# Fitting a minibinder to a tetratricopeptide repeat protein

The surface this binder covers is largely helical, with exposed aromatic and aliphatic side chains set among small polar ones. It belongs to a tetratricopeptide repeat protein from Bacteroidales, possibly a single domain of it.

Target sequence: MKNIQQIKDLVSSGSADEVIRATDEWILAGSRDADMAMALYLRGNAFRQKQQWGSAMNCYLQAIEIDPDGPATEAYRNAQDILAYYHKDYYNP

Starting design, an 86-residue helical minibinder: MSEFEKQLEELLKRYEEEVEKLKERIKGKKVSADEIGMLAFIAAQKVAKEMGISNKDIPLLTELFTKADEVAKEIAEEFEAAQAAQ

Predicted complex (target, then binder):
């Protein structure tokens, strides 16, 4: 199982799929600490890179549940702001 | 069937109705797979808001957001296939 620093290094040098696979192992381990919240945040970022908005937002919600003061809270809000711009286009006749 | 399952069935039924409206609105337009992904998720957020489902309703949101990814993939594949068949 990769530690959190190794997963952060994958964000810089690897693919989103590698980050998702590495964080799968973290989820199976089932810890509920700050490292798990970070792993879920990084997993959410990887799903966003793949344009999988539902999966990304689910990861952020899980990270927020563990650590509401962590980076996933801002990431969730930023994603909502992006989608608010598309909401205007979706409902423009 | 459980109260959760009943709520989820109603949620997904209303989401599917919103998806059909989305498909009609983008019919005949050039829409990228990335845009389809965003629109499918926006539809999910709209339905959750209309049904009073809050960010605290994590099991329902999880299923809904998972469905939104599935729908986005399906719509994008349909649009790509329609373009290739021209």
């Amino acid at each position: 199982m990769k530690n959190i620093q190794q997963i952060k290094d994958l964000v810089s040098s690897g693919s989103a799929d590698e980050v998702i696979r590495a964080t799968d192992e973290w989820i199976l381990a089932g810890s509920r600490d700050a490292d798990m919240a970070m792993a879920l945040y990084l997993r959410g970022n990887a799903f966003r890179q793949k344009q999988q908005w539902g999966s990304a937002m689910n990861c952020y919600l899980q990270a927020i549940e563990i650590d509401p003061d962590g980076p996933a809270t801002e990431a969730y809000r930023n994603a909502q702001d992006i989608l608010a711009y598309y909401h205007k286009d979706y409902y423009n006749p | 069937m459980s109260e959760f399952e009943k709520q989820l069935e109603e949620l997904l039924k209303r989401y599917e109705e919103e998806v059909e409206k989305l498909k009609e609105r983008i019919k005949g337009k050039k829409v990228s797979a990335d845009e389809i992904g965003m629109l499918a998720f926006i539809a999910a957020q709209k339905v959750a808001k209309e049904m009073g489902i809050s960010n605290k309703d994590i099991p329902l949101l999880t299923e809904l957001f998972t469905k939104a990814d599935e729908v986005a993939k399906e719509i994008a594949e349909e649009f790509e296939a329609a373009q290739a068949a021209q």

Every structure and outcome here is a computer prediction, with no experiment behind it. Each step mutates the binder and compares the variant with the current lead, the best design so far. Residues belong to the binder unless marked as the target's.

## Step 1

Do leucine 22 to phenylalanine, glutamate 35 to glutamine, phenylalanine 41 to serine and leucine 61 to phenylalanine cost affinity?

Result: Yes, predicted affinity falls sharply, and the starting design remains the lead.

No reliable binding arrangement emerges. In the lead, Phe41 covers target Trp53, Gly54, Met57 and Leu83, a greasy patch that serine is probably too small and polar to fill. Leu22 and Leu61 also make contacts, so the blame cannot be assigned.

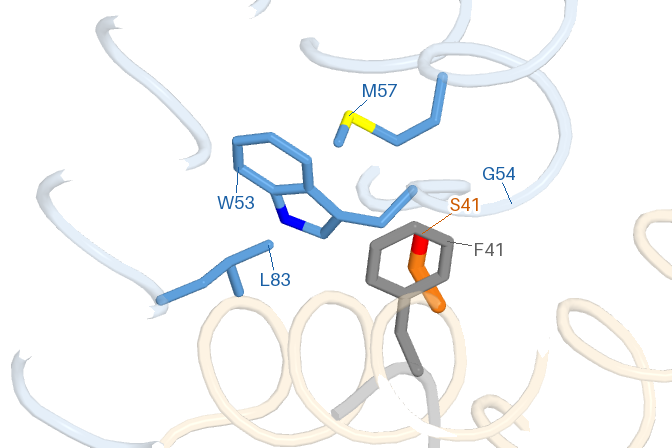
Phenylalanine 41 to serine beside target Trp53, Met57 and Leu83, with the old side chain gray, the new one orange and target residues blue. In every panel, a dashed line is a polar contact in that particular model; the text counts only contacts that most of the models share.

## Step 2

What follows from glutamate 18 to glutamine, glycine 37 to glutamate, methionine 38 to glutamine and leucine 61 to tyrosine?

Result: Greatly reduced binding is predicted, and the mutations are dropped.

The model cannot place this variant with confidence. The lead's Met38 lies against target Trp53, Leu83 and Tyr86, and Gly37 grazes that tryptophan. Polar groups may suit this hydrophobic spot poorly, though the other mutations could contribute.

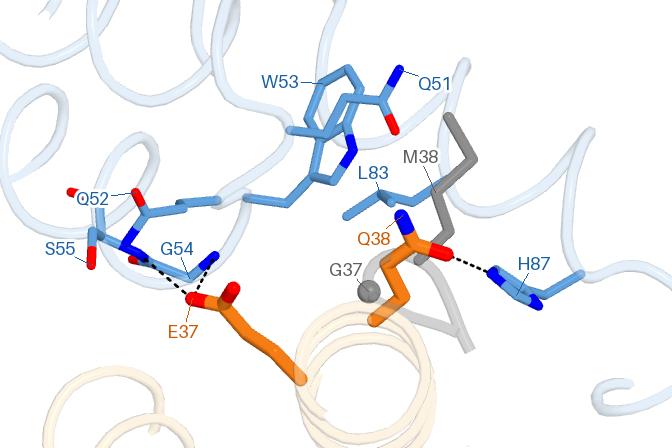
Methionine 38 to glutamine and glycine 37 to glutamate, near target Trp53, Leu83 and His87.

## Step 3

With arginine 25 to lysine and phenylalanine 41 to methionine, does the binder hold on more tightly?

Result: Seemingly yes, in the prediction. This becomes the current lead.

Met41 keeps the ring's contacts with target Trp53, Met57 and Leu83, perhaps settling more easily because it is flexible. Where Arg25 leaned on target Tyr90 and Tyr91, Lys25 hydrogen bonds to the backbone of the former. Glu35 and Leu39 also reach target Tyr86, while Lys46 leaves target Tyr91. Either mutation could be responsible.

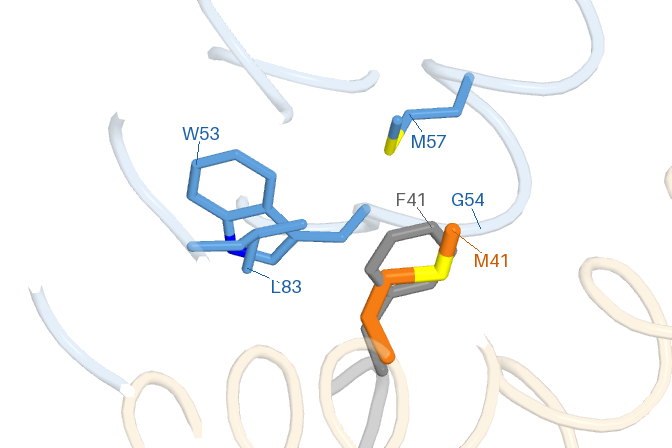
Phenylalanine 41 to methionine among target Trp53, Gly54, Met57 and Leu83.

## Step 4

In the model, does phenylalanine 65 to asparagine tighten or loosen the complex?

Result: It tightens the modelled complex and is carried forward.

Phe65 spanned target Gly54, Met57, Asn58, Leu61 and Tyr76. Asn65 touches only the glycine and asparagine, but hydrogen bonds to the latter. Meanwhile Gln45 reaches target Gln80 and Leu83, and Asn55 meets target Tyr76. A small polar partner apparently suits this spot, and removing the ring may let the helices settle closer.

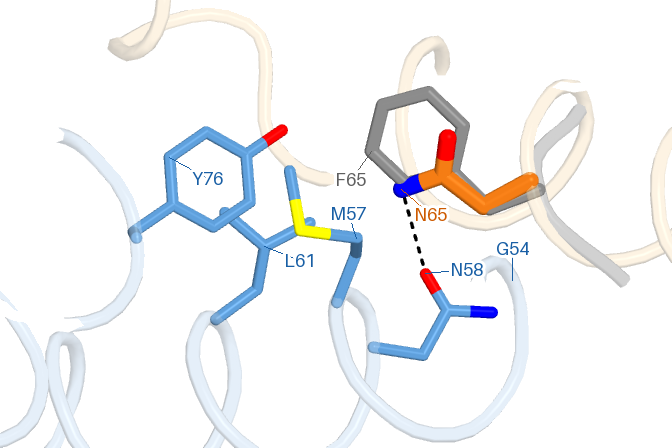
Phenylalanine 65 to asparagine, with target Gly54, Met57, Asn58, Leu61 and Tyr76.

## Step 5

What is the effect of leucine 22 to aspartate with aspartate 34 to glutamate?

Result: Negligible, as predicted binding goes. The lead stays.

Glu34 rests against target Gln51 just as the aspartate did. Asp22 gives up leucine's contact with target Tyr90 and only brushes Tyr91, suggesting that this hydrophobic contact is dispensable.

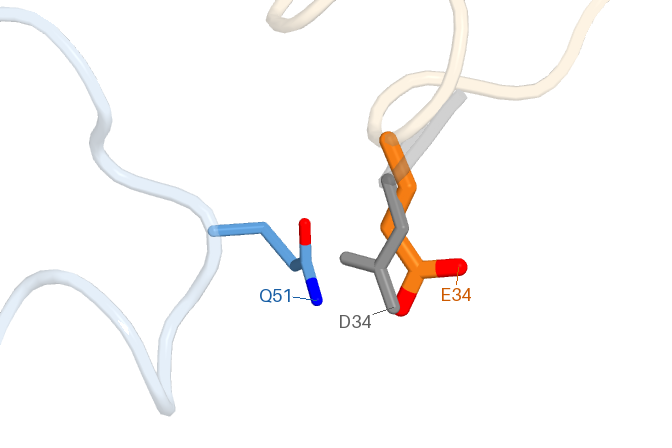
Aspartate 34 to glutamate next to target Gln51.

## Step 6

Is affinity lost with glutamate 18 to proline, lysine 25 to tyrosine, lysine 46 to isoleucine and leucine 61 to threonine?

Result: Yes, the predicted loss is large, and none is kept.

No trustworthy complex appears. Proline cannot make Glu18's hydrogen bond to target Tyr91 and tends to disrupt helices, while threonine shortens the side chain facing target Leu61. Both are plausible causes, although the replaced lysines also border target Tyr91.

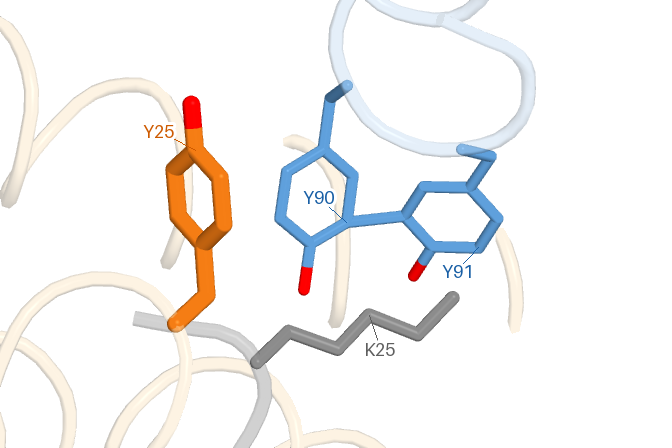
Lysine 25 to tyrosine near target Tyr90 and Tyr91, with the variant laid onto the earlier design's pose.

## Step 7

How does binding respond to asparagine 55 to glutamine and isoleucine 58 to glutamine?

Result: Predicted binding is reduced, so the lead stands.

The binder shifts to a different pose. Asn55, in a loop, touched target Tyr76 and hydrogen bonded to Gln80, whereas Gln55 just skims target Leu61. Ile58 sat against target Leu61 and Glu65, but Gln58 finds no lasting partner. Losing that hydrophobic support may let the third helix slip.

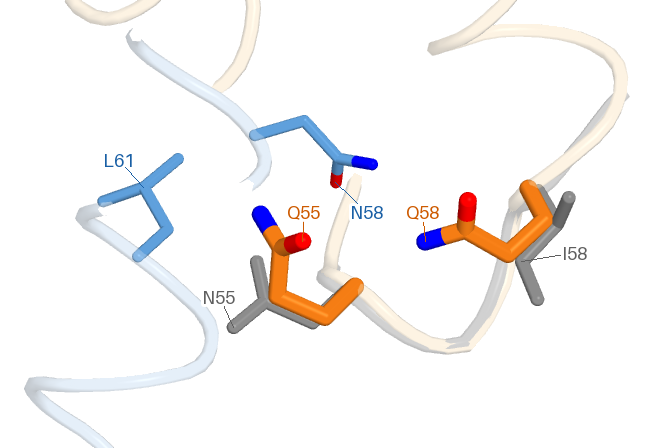
Asparagine 55 and isoleucine 58 to glutamine near target Asn58 and Leu61, with the old binder laid onto the new pose.

## Step 8

Do leucine 22 to tyrosine and threonine 62 to serine strengthen the hold?

Result: Seemingly not; the modelled grip loosens, and both are discarded.

Tyr22 keeps contact with target Tyr90 and adds a hydrogen bond to target His87. Ser62 retains the backbone hydrogen bond to target Asn58 but loses threonine's snug fit there. Further off, Asn55 releases target Tyr76 and Gln80, and Gln45 also leaves that glutamine. These losses may outweigh the new bond.

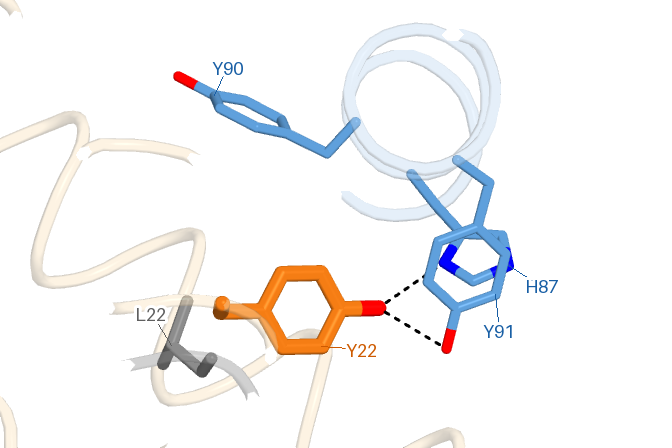
Leucine 22 to tyrosine beside target His87, Tyr90 and Tyr91.

## Step 9

Does glutamate 35 to aspartate tighten or loosen the computed complex?

Result: Neither; the model rates it about the same, and it is not adopted.

Glu35 has no persistent partner in the current lead, while Asp35 hydrogen bonds to target Tyr86. An exposed bond like this may earn little, because water serves both groups nearly as well.

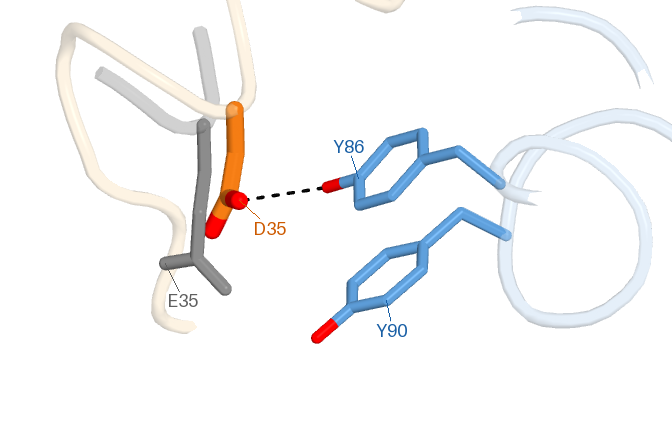
Glutamate 35 to aspartate near target Tyr86 and Tyr90.

## Step 10

What verdict describes the effect of asparagine 55 to glutamate plus aspartate 69 to glutamate?

Result: Neutral, according to the prediction. The lead is retained.

Glu55 trades target Tyr76 and Gln80 for a salt bridge with target Arg77. Glu69 preserves aspartate's hydrogen bonds to the target's Gly54 backbone and Ser55, and extends to Gln52. However, Ile42 loses target Tyr86 and Asn65 fits less closely against target Asn58, so gains and losses may cancel.

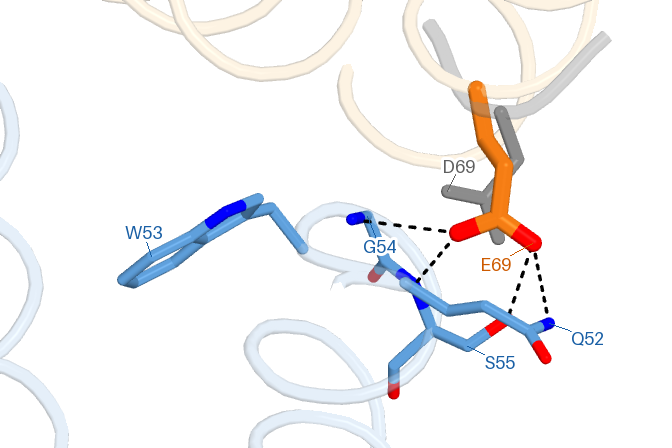
Aspartate 69 to glutamate, with target Gln52, Trp53, Gly54 and Ser55.

## Step 11

Does affinity drop with aspartate 34 to glutamine and methionine 38 to leucine?

Result: No, predicted affinity is preserved, and the lead does not change.

Gln34 still meets target Gln51, so charge seems unnecessary there. Leu38 keeps methionine's contacts with target Trp53 and Tyr86 while exchanging Leu83 for Tyr90. One hydrophobic side chain apparently stands in for another.

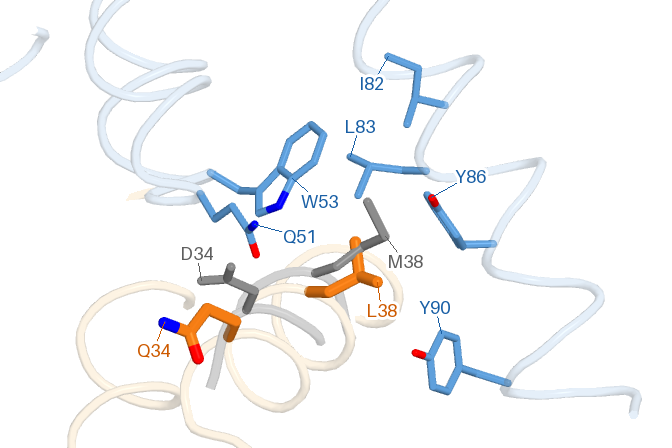
Methionine 38 to leucine and aspartate 34 to glutamine, near target Gln51, Trp53, Tyr86 and Tyr90.

## Step 12

What do leucine 39 to methionine and isoleucine 42 to leucine mean for binding?

Result: Weaker binding is expected, and the pair is set aside.

Met39 keeps target Tyr90 and adds His87. Leu42 stays by target His87 and reaches Tyr91, but abandons target Leu83 and Tyr86, which isoleucine covered. Shape may matter here as much as greasiness, though neither mutation is tried alone.

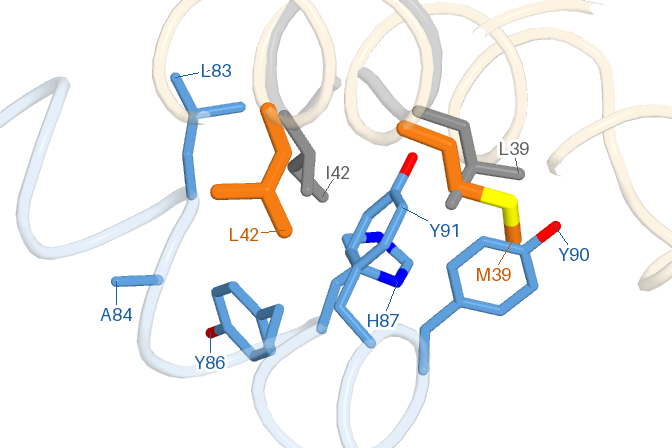
Isoleucine 42 to leucine and leucine 39 to methionine, by target Leu83, Tyr86, His87 and Tyr90.

## Step 13

Is the hold firmer with leucine 39 to glutamate, glutamine 45 to methionine, asparagine 55 to leucine and aspartate 69 to leucine?

Result: Seemingly not; the predicted grip slackens, and the lead stays.

Met45 keeps glutamine's partners, and Leu55 lies against target Ile64, Tyr76 and Arg77. But Glu39 loses target Tyr90, and Leu69 cannot accept hydrogen bonds from the target's Gly54 and Ser55. Covering those polar groups without satisfying them is probably costly. Met41 and Ile42 also lose target Leu83 and Tyr86, respectively.

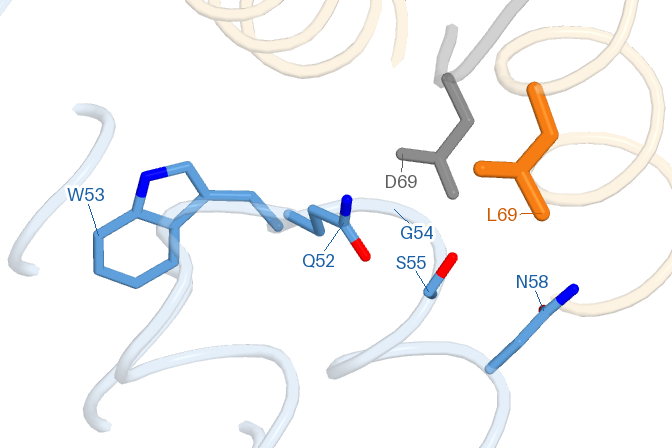
Aspartate 69 to leucine beside target Gly54, Ser55 and Asn58.

## Step 14

Do lysine 25 to serine and leucine 61 to aspartate tighten or loosen the modelled complex?

Result: They loosen it greatly in the model and are rejected.

The binder finds no dependable placement. Lys25 only grazed target Tyr91, whereas Leu61 rested directly on the target's own Leu61. A charge against that hydrophobic side chain is the likelier culprit.

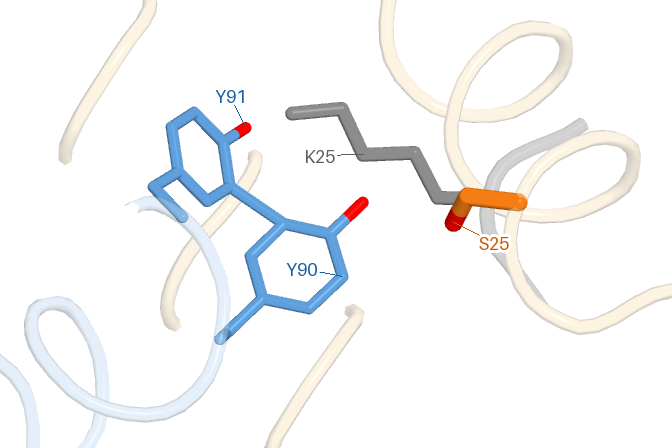
Lysine 25 to serine near target Tyr90 and Tyr91, with the variant laid onto the earlier design's pose.

## Step 15

What comes of glycine 37 to alanine and lysine 46 to valine?

Result: Improvement, in predicted binding. This is the new lead.

Ala37 brushes target Gln51 as well as the Trp53 that glycine grazed, and Val46 takes over lysine's contact with target Tyr91. Such similar contacts hardly explain the gain. Alanine may steady the second helix, or valine may suit the aromatic ring.

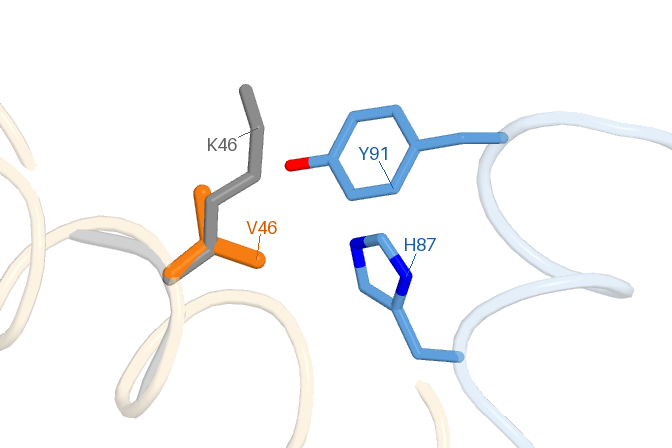
Lysine 46 to valine next to target His87 and Tyr91.

## Step 16

Does isoleucine 75 to leucine sacrifice affinity?

Result: No, computed affinity holds steady, and the lead is unchanged.

Neither side chain, on the third helix, makes lasting contact with the target, which fits the lack of effect.

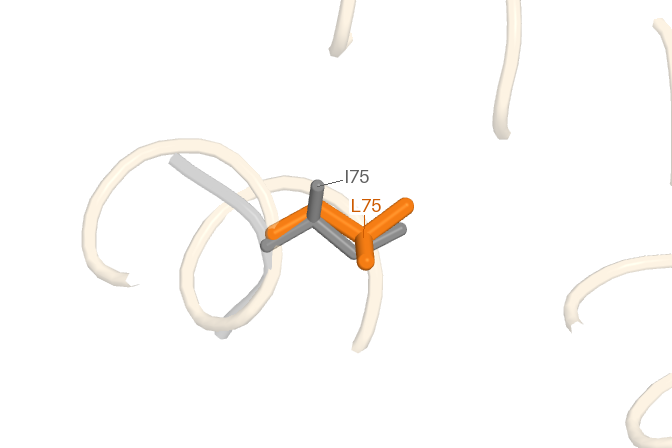
Isoleucine 75 to leucine, with no target residue close enough to draw.

## Step 17

How does binding fare with leucine 22 to methionine and isoleucine 58 to histidine?

Result: It is predicted to be much weaker, and neither is kept.

The model offers no convincing arrangement. Leu22 touched target Tyr90, but even aspartate was tolerated there in step 5. Suspicion falls on His58, a polar ring replacing the aliphatic contact with target Leu61 and Glu65.

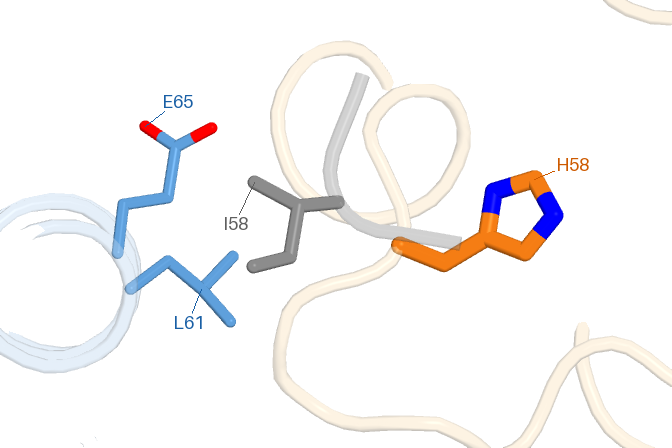
Isoleucine 58 to histidine near target Leu61 and Glu65, with the variant laid onto the earlier design's pose.

## Step 18

Do methionine 1 to serine, isoleucine 58 to leucine, threonine 66 to asparagine and isoleucine 75 to leucine give a tighter hold?

Result: Seemingly yes, by the model's account. All four enter the lead.

Leu58 keeps target Leu61 while leaving Glu65, and Asn66 inherits threonine's hydrogen bond to target Asn58. Asn55 leaves target Gln80 to touch Leu61 and hydrogen bond to Tyr76, and Asp69 gains target Gln52. Positions 1 and 75 lie off the interface, so 58 and 66 are the likelier contributors.

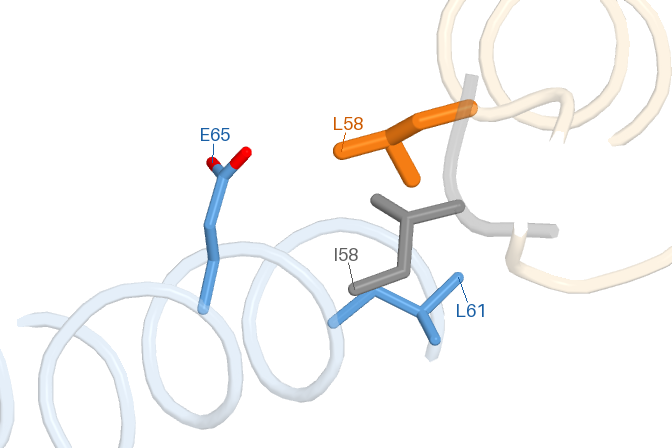
Isoleucine 58 to leucine, with target Leu61 and Glu65.

## Step 19

In the model, is the complex tighter or looser with glutamine 45 to phenylalanine and leucine 58 to asparagine?

Result: The modelled complex is far looser, and the lead stands.

Phe45 loses glutamine's contact with target Leu83 and merely skims Gln80, while Asn58 lets go of target Leu61. The hydrogen bonds from Glu18 to target Tyr91 and Asn55 to target Tyr76 vanish too. A polar residue at 58 again accompanies a decline, though the bulky ring may share responsibility.

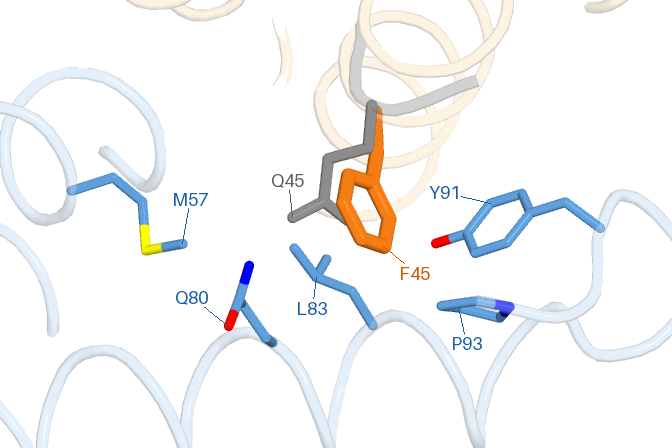
Glutamine 45 to phenylalanine among target Met57, Gln80 and Leu83.

## What this target wants

The best design comes from step 18 and carries the mutations of steps 3, 4, 15 and 18. It has a confidently modelled interface and is predicted to bind far better than the start.

Final design: SSEFEKQLEELLKRYEEEVEKLKEKIKGKKVSADEIAMLAMIAAQVVAKEMGISNKDLPLLTELNNKADEVAKELAEEFEAAQAAQ

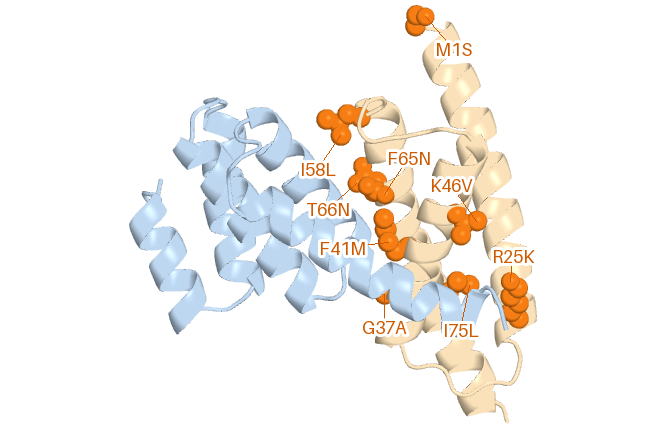
The final complex, with the target pale blue, the binder pale orange and side chains that differ from the start as orange spheres.

On the second helix, the predictions favor a hydrophobic face over target Trp53, Leu83, Tyr86, His87, Tyr90 and Tyr91: methionine or leucine at 38, leucine at 39, methionine at 41, isoleucine at 42 and valine at 46. Alanine fits at 37 and glutamine at 45, while Glu18 adds a hydrogen bond to target Tyr91.

On the third helix, they favor aliphatic side chains around target Leu61, with leucine at both 58 and 61. Beyond that the preference turns polar. Thr62, Asn65 and Asn66 engage target Asn58, and an acid at 69 accepts hydrogen bonds around target Gly54 and Ser55.

The predictions argue against polar residues at 38, 41 or 58, replacing Leu61, and leucine at 69, although each was tried only alongside other mutations. The cleanest lesson is at 65, where a small hydrogen bonding side chain is predicted to do better than a large ring that touches more of the target.